Researcher: The site features a methionine just ahead of a three-glycine tail. The target is ThiS, a bacterial thiamine biosynthesis protein, and the binder is an antibody Fv.

Target: MNLIINGENREIIHSSTVLELLQELSLNPEITIVERNLEIVGKELYGNEPIAAGDAIEIIRFMGGG

Starting design: VH: QVQLQQSGPEDVKPGASVKISCKASGYPVKSKVAYWNWVKQSPGKGLEWLAHIDPYGTPTYNPSLKSRATLTVDKSSSTVYLELRSLTSEDSSVYYCARMPNRVFGPDTSYWGQGTTVTVSS VL: DIVMTQTPSSLPVSLGDQASISCRSSQSLVDSDGVNNLEWYLQKPGQSPKLLIYKASNRASGVPDRFSGSGSGTDFTLKISRVEAEDLGIYYCFQTYENPLTFGAGTKLELK

Predicted complex (target, then binder):
Amino acid sequence: MNLIINGENREIIHSSTVLELLQELSLNPEITIVERNLEIVGKELYGNEPIAAGDAIEIIRFMGGG
Amino acid sequence: QVQLQQSGPEDVKPGASVKISCKASGYPVKSKVAYWNWVKQSPGKGLEWLAHIDPYGTPTYNPSLKSRATLTVDKSSSTVYLELRSLTSEDSSVYYCARMPNRVFGPDTSYWGQGTTVTVSS
Amino acid sequence: DIVMTQTPSSLPVSLGDQASISCRSSQSLVDSDGVNNLEWYLQKPGQSPKLLIYKASNRASGVPDRFSGSGSGTDFTLKISRVEAEDLGIYYCFQTYENPLTFGAGTKLELK
């Protein structure tokens, strides 16, 4: 499926949830913050939050977390 | 294009408080996943980071200011507020709000307000 | 607190010169993902700071390729291959690894 991730179109092959998306992108869920379609996804919801084609995803990492 | 617009200059007396606003507009201003930073610059001096607020609404302060400052956000209007209390002449500075780069992927940049001059005079 | 030490404090140049500015941190800025949490900003007279480099070596959008950042860990360098008049101002390095976030004291790039 195609998503808009950080403003760029990306093809995602192996993922149906936010957690699986982070794993496919090789990102550490413990130090990332995800917004899907203008709503922040709580870390406890990553495993159950579905992704769909055309979703707008913004992914940042913590600032100053050492 | 994101634009940060800060409230106007403040002339106040020692011991007063000020509350500076910083409003984001433009694309993608509706995104909630951002850190909002405040940076101080005293006349003829360098930059000092003061505080940020994370996307969850949790502030972090430079230890030198945590007892005199409060950072709040109104997510519905994309506006951040910095309140400074018990002002002295050493607080006379330009205060900037900024969104600094922290994307995990893709091109990034920073966005800065125009600055707010605070003058504390007896 | 992480101390950021910039050298030199002032760098006189002629237009067309190469310029090099050093930034050293009191501890490593490399996080668990291998990212160097180091940025370079330019502040021109009367203006807000503007990002040049993030993650030690990535140019921000719209920044000319005559600017380059390098280094890792504790030692970082900003280079300008050919100084232009629009490059004059004060350069700051900035670490985002650990709170409180800290700037270097600045390097003023100015004409001889």

Modeller: That methionine is M63. Each chain is numbered sequentially, not by an antibody scheme; binder residues carry VH or VL, and unmarked residues are the target's. All structures and binding changes here are predictions, not measurements.

Researcher: What happens with VH N37W/R103H and VL N99S?

Modeller: Computed binding goes down. In CDR-H3, VH H103 trades arginine's salt bridge to E58 for a hydrogen bond, while VL S99 loses the hydrogen bonds to G64. VH W37 finds no lasting contact. Either polar loss could contribute.

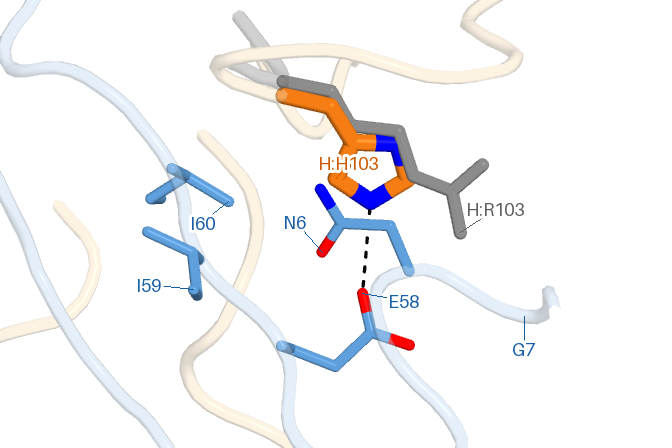
VH R103H near N6, E58 and I60, with the old side chain gray, the new one orange and target residues blue. Each close-up shows one of several predicted models, with close polar atoms joined by dashes; only those that persist from model to model count as bonds in the text.

Researcher: And VH N37L/P55M with VL E98V?

Modeller: Predicted affinity holds level, so the starting design stays. VH M55 in CDR-H2 adds I40 to its I33 contact and VL V98 meets G66, but VH V33 loses its backbone hydrogen bond to E35. VH L37 stays clear of the target. Gains and losses may cancel.

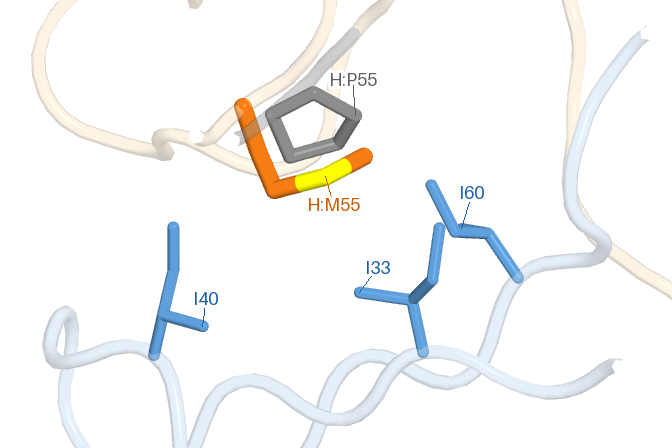
VH P55M beside I33, I40 and I60.

Researcher: What about VH P55M alone?

Modeller: That is expected to reduce affinity. Methionine touches I40 instead of I33, and VH V33 loses contact with E35's hydrogen-bonding partner and with E58. Proline's rigid ring may help position the neighbouring loops.

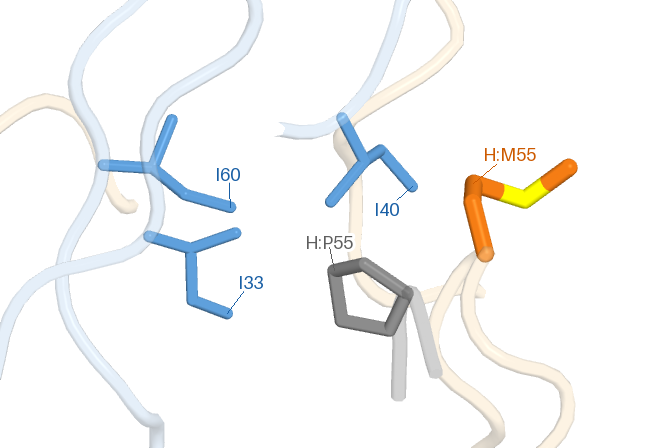
VH P55M with I33, I40 and I60.

Researcher: How does VH Y35K/H52Q with VL E98Y fare?

Modeller: Computed binding drops. VH Y35 in CDR-H1 lay against I60, F62 and M63, and both it and VH H52 hydrogen-bonded to the M63 backbone. Lysine only grazes the target, and the other new residues make no stable contact. A charge probably suits this greasy patch poorly.

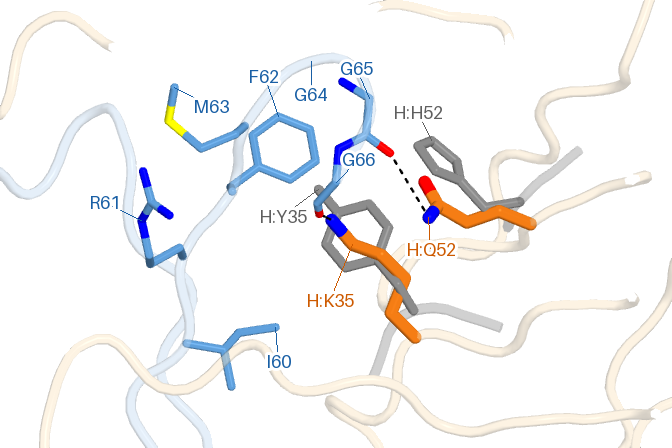
VH Y35K/H52Q near I60, F62 and M63.

Researcher: What does VH P101V do?

Modeller: It is expected to enhance affinity, making this mutant the best design so far. The CDR-H3 proline only brushed M63, whereas valine rests on I60. That hydrophobic contact, or a freer backbone, may outweigh contacts lost by VH V33 and VH N102.

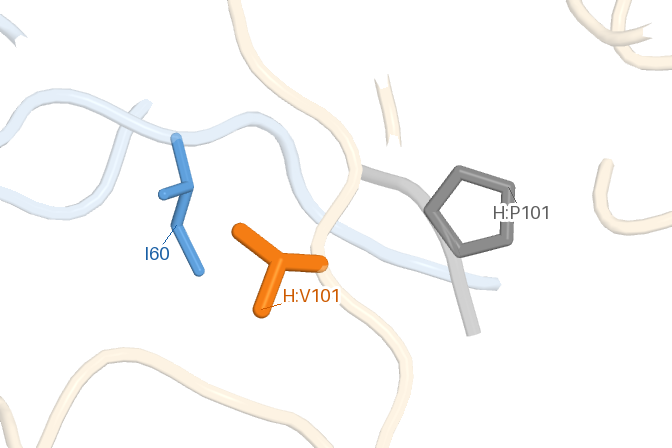
VH P101V beside I60, with the old binder laid onto the new pose.

Researcher: On that background, what about VH A34P/V104A and VL E98M?

Modeller: Computed binding is about the same, so none is kept. VH A104 gives up R61 but still touches L27 and I59, with a backbone hydrogen bond to I59 that needs no large side chain. The other swaps hardly reach the target.

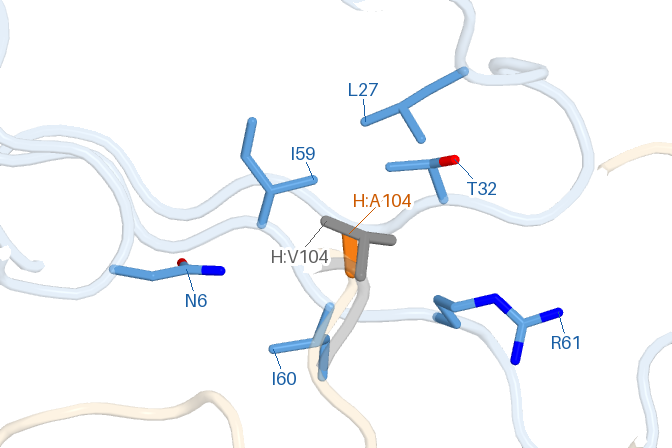
VH V104A among L27, I59 and R61.

Researcher: And VH P55M, now alongside VH V101?

Modeller: Computed binding goes down. Methionine spreads across I33, I40 and I60, but VH Y35 loses I60. The longer side chain may simply displace a useful neighbour.

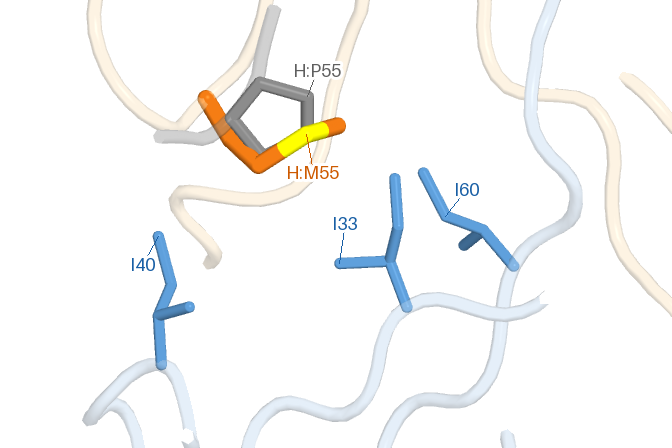
VH P55M against I33, I40 and I60.

Researcher: What comes of VH V33A/N102Q?

Modeller: Computed binding goes up, and this becomes the best design so far. VH A33 keeps E35 and I60 while releasing E58; VH Q102 preserves the R61 backbone pairing and the M63 contact. CDR-L3 gains hydrogen bonds to G64 and G65. The Fv may seat better, though neither swap can be credited alone.

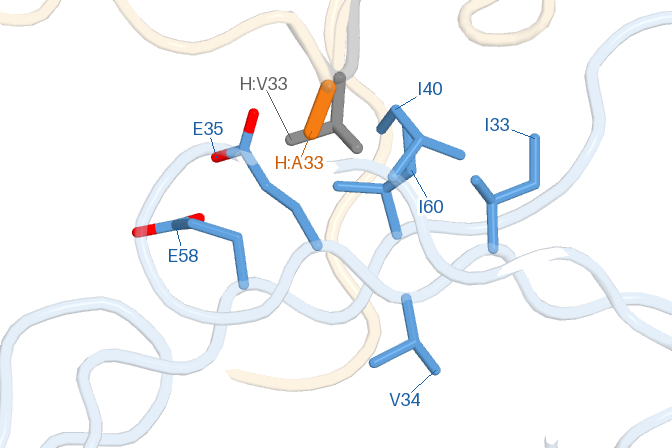
VH V33A near E35, E58 and I60.

Researcher: How about VL N99L?

Modeller: Predicted affinity is essentially unchanged, and asparagine stays. Leucine still touches G64 but cannot offer the side-chain hydrogen bond to its backbone, which suggests that bond is dispensable.

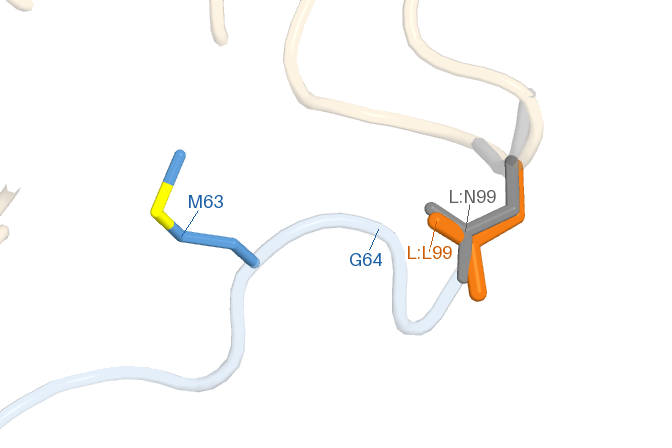
VL N99L beside M63 and G64.

Researcher: And VH Y35N with VL N37I/K55Y?

Modeller: This mutant is expected to reduce affinity. VL Y55 gains packing and a hydrogen bond with R61, which VL I37 only skims. But VH N35 loses I33, F62 and the M63 hydrogen bond, keeping just M63 packing. Losing the aromatic ring is the likeliest cost.

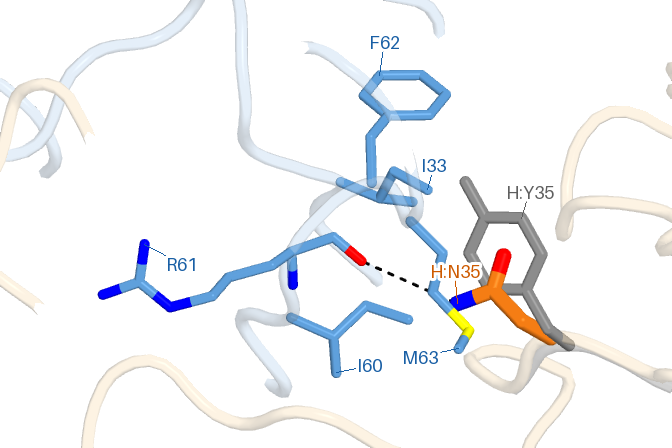
VH Y35N facing I33, F62 and M63.

Researcher: What about VH F105Q with VL D31Q?

Modeller: Computed binding barely moves, so neither is adopted. VH Q105 exchanges packing on R10, L25 and L27 for a hydrogen bond to R10. VL Q31 exchanges the R61 salt bridge for contact with I31. The new contacts may compensate.

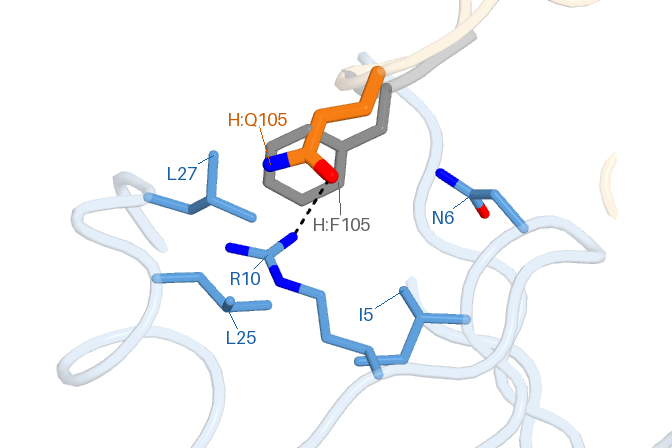
VH F105Q near R10, L25 and L27.

Researcher: What do VH A34I/M100I bring?

Modeller: No real change in predicted affinity, and they are left behind. VH I100 covers M63 as methionine did, and VH I34, like alanine, scarcely reaches I60. Some contacts appear elsewhere without evident benefit.

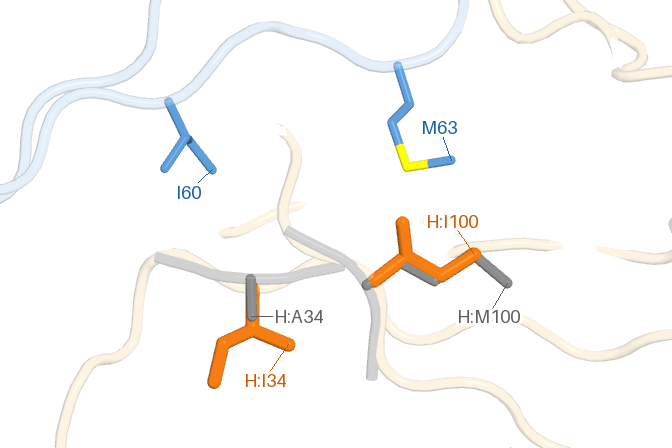
VH A34I/M100I near I60 and M63.

Researcher: And VH P55R?

Modeller: Computed binding goes down sharply. Arginine still touches I33 and I40, but VH Y56 loses I33 and VH F105 loses L27. Like methionine it is long and flexible, and putting a charge against isoleucines probably adds to the penalty.

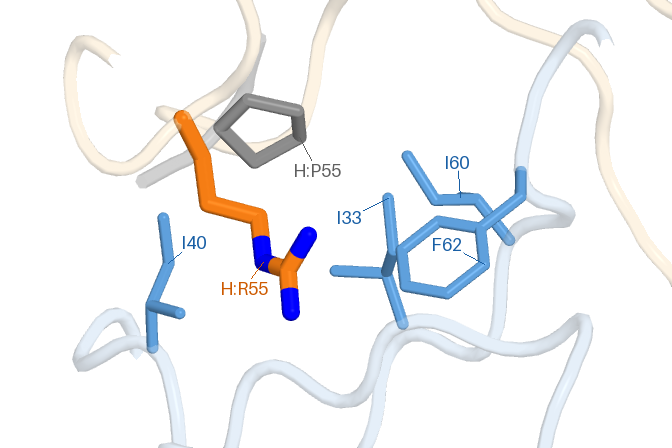
VH P55R beside I33, I40 and F62.

Researcher: How does VH A33Y do?

Modeller: It is expected to reduce affinity. Tyrosine adds E58 to alanine's E35 and I60 contacts, but VH S31 loses its hydrogen bond to E35. The ring may crowd CDR-H1 against the target's strands.

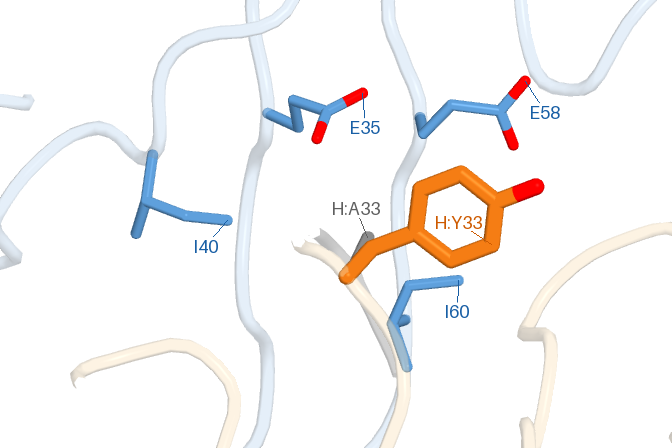
VH A33Y among E35, E58 and I60.

Researcher: What about VH A33P/Q102S with VL T96N?

Modeller: Computed binding falls. VH P33 adds E58 and VH S102 gains a hydrogen bond to R61, but VH S102 and VL N96 both leave M63. VH S31 and VH K32 also lose hydrogen bonds to E35, perhaps because proline distorts their loop. The causes cannot be separated.

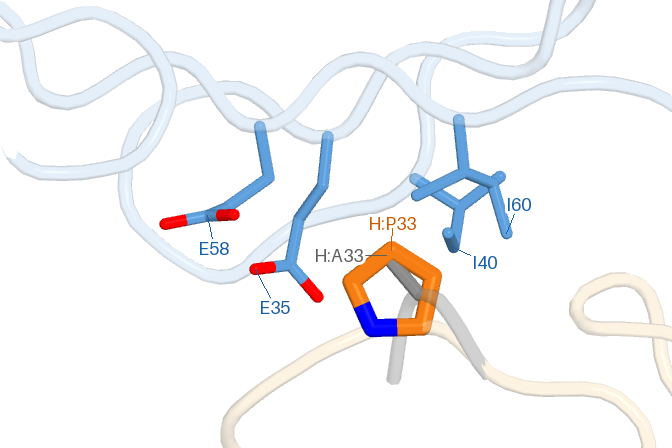
VH A33P near E35, E58 and I60.

Researcher: And VH M100I/S110A?

Modeller: Predicted affinity stays about level, and the best design so far stands. Isoleucine again substitutes for methionine against M63, while VH 110 makes no lasting contact as serine or alanine.

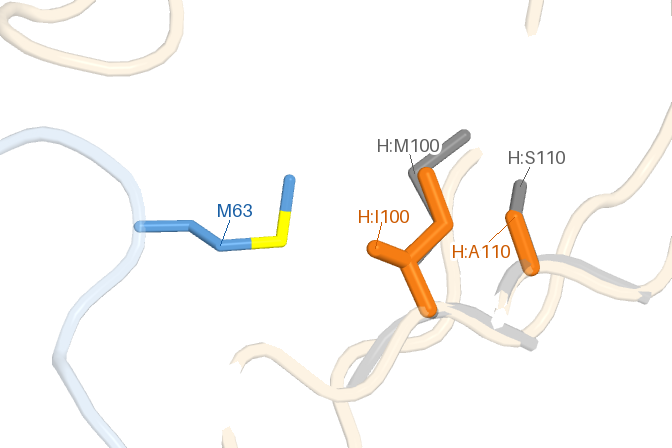
VH M100I/S110A shown with M63.

Researcher: What happens with VH Y35F and VL D33N/N37V?

Modeller: The mutant is expected to enhance affinity and is kept. VH F35 forfeits the hydroxyl's bond to M63 but adds I60 to I33, F62 and M63. In CDR-L1, VL N33 moves from I31 to L27 and hydrogen-bonds to the N28 backbone, while VL V37 settles against R61. Better packing plausibly helps, although VH V101 loses I60 and no swap is isolated.

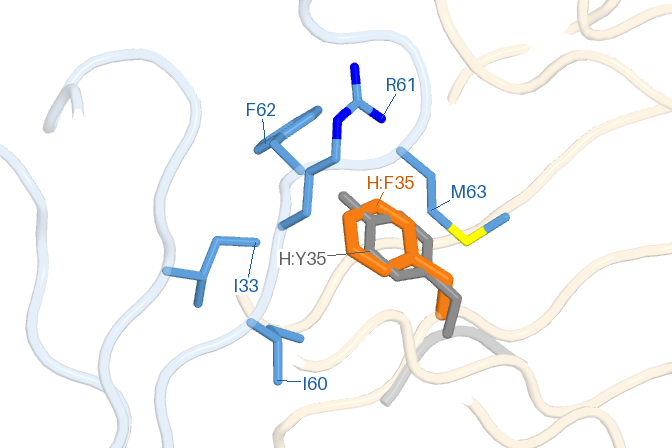
VH Y35F against I33, I60, F62 and M63.

Researcher: Which design comes out best overall?

Modeller: That one, carrying VH V33A/Y35F/P101V/N102Q and VL D33N/N37V. Its computed binding is far above the starting design's, and its interface is confidently predicted.

Final design: VH: QVQLQQSGPEDVKPGASVKISCKASGYPVKSKAAFWNWVKQSPGKGLEWLAHIDPYGTPTYNPSLKSRATLTVDKSSSTVYLELRSLTSEDSSVYYCARMVQRVFGPDTSYWGQGTTVTVSS VL: DIVMTQTPSSLPVSLGDQASISCRSSQSLVDSNGVNVLEWYLQKPGQSPKLLIYKASNRASGVPDRFSGSGSGTDFTLKISRVEAEDLGIYYCFQTYENPLTFGAGTKLELK

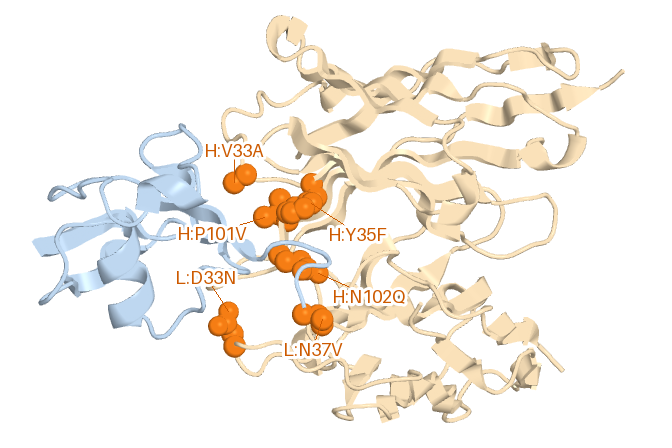
The whole final complex, with the target pale blue, the binder pale orange and side chains that differ from the start as orange spheres.

Researcher: So what does this target want from a binder?

Modeller: The predictions favor nonpolar cover over I33, I40, I60, F62 and M63: an aromatic ring at VH 35, proline at VH 55, and methionine or isoleucine at VH 100. They prefer valine to proline at VH 101, and a small residue at VH 33, where alanine came paired with VH Q102.

Around that patch, the favored design joins VH S31 and VH K32 to E35 and E39, and VL D31 to R61. Backbone hydrogen bonds tie CDR-H3 to I59 and R61, and CDR-L3 to the glycine tail. VL 99 tolerates leucine, and VH 104 and VH 105 seem permissive, though they changed only in combinations.

The predictions argue against long or charged side chains at VH 55, bulk at VH 33 and, less directly, lysine or asparagine at VH 35. An added contact may not pay if it unseats a neighbour.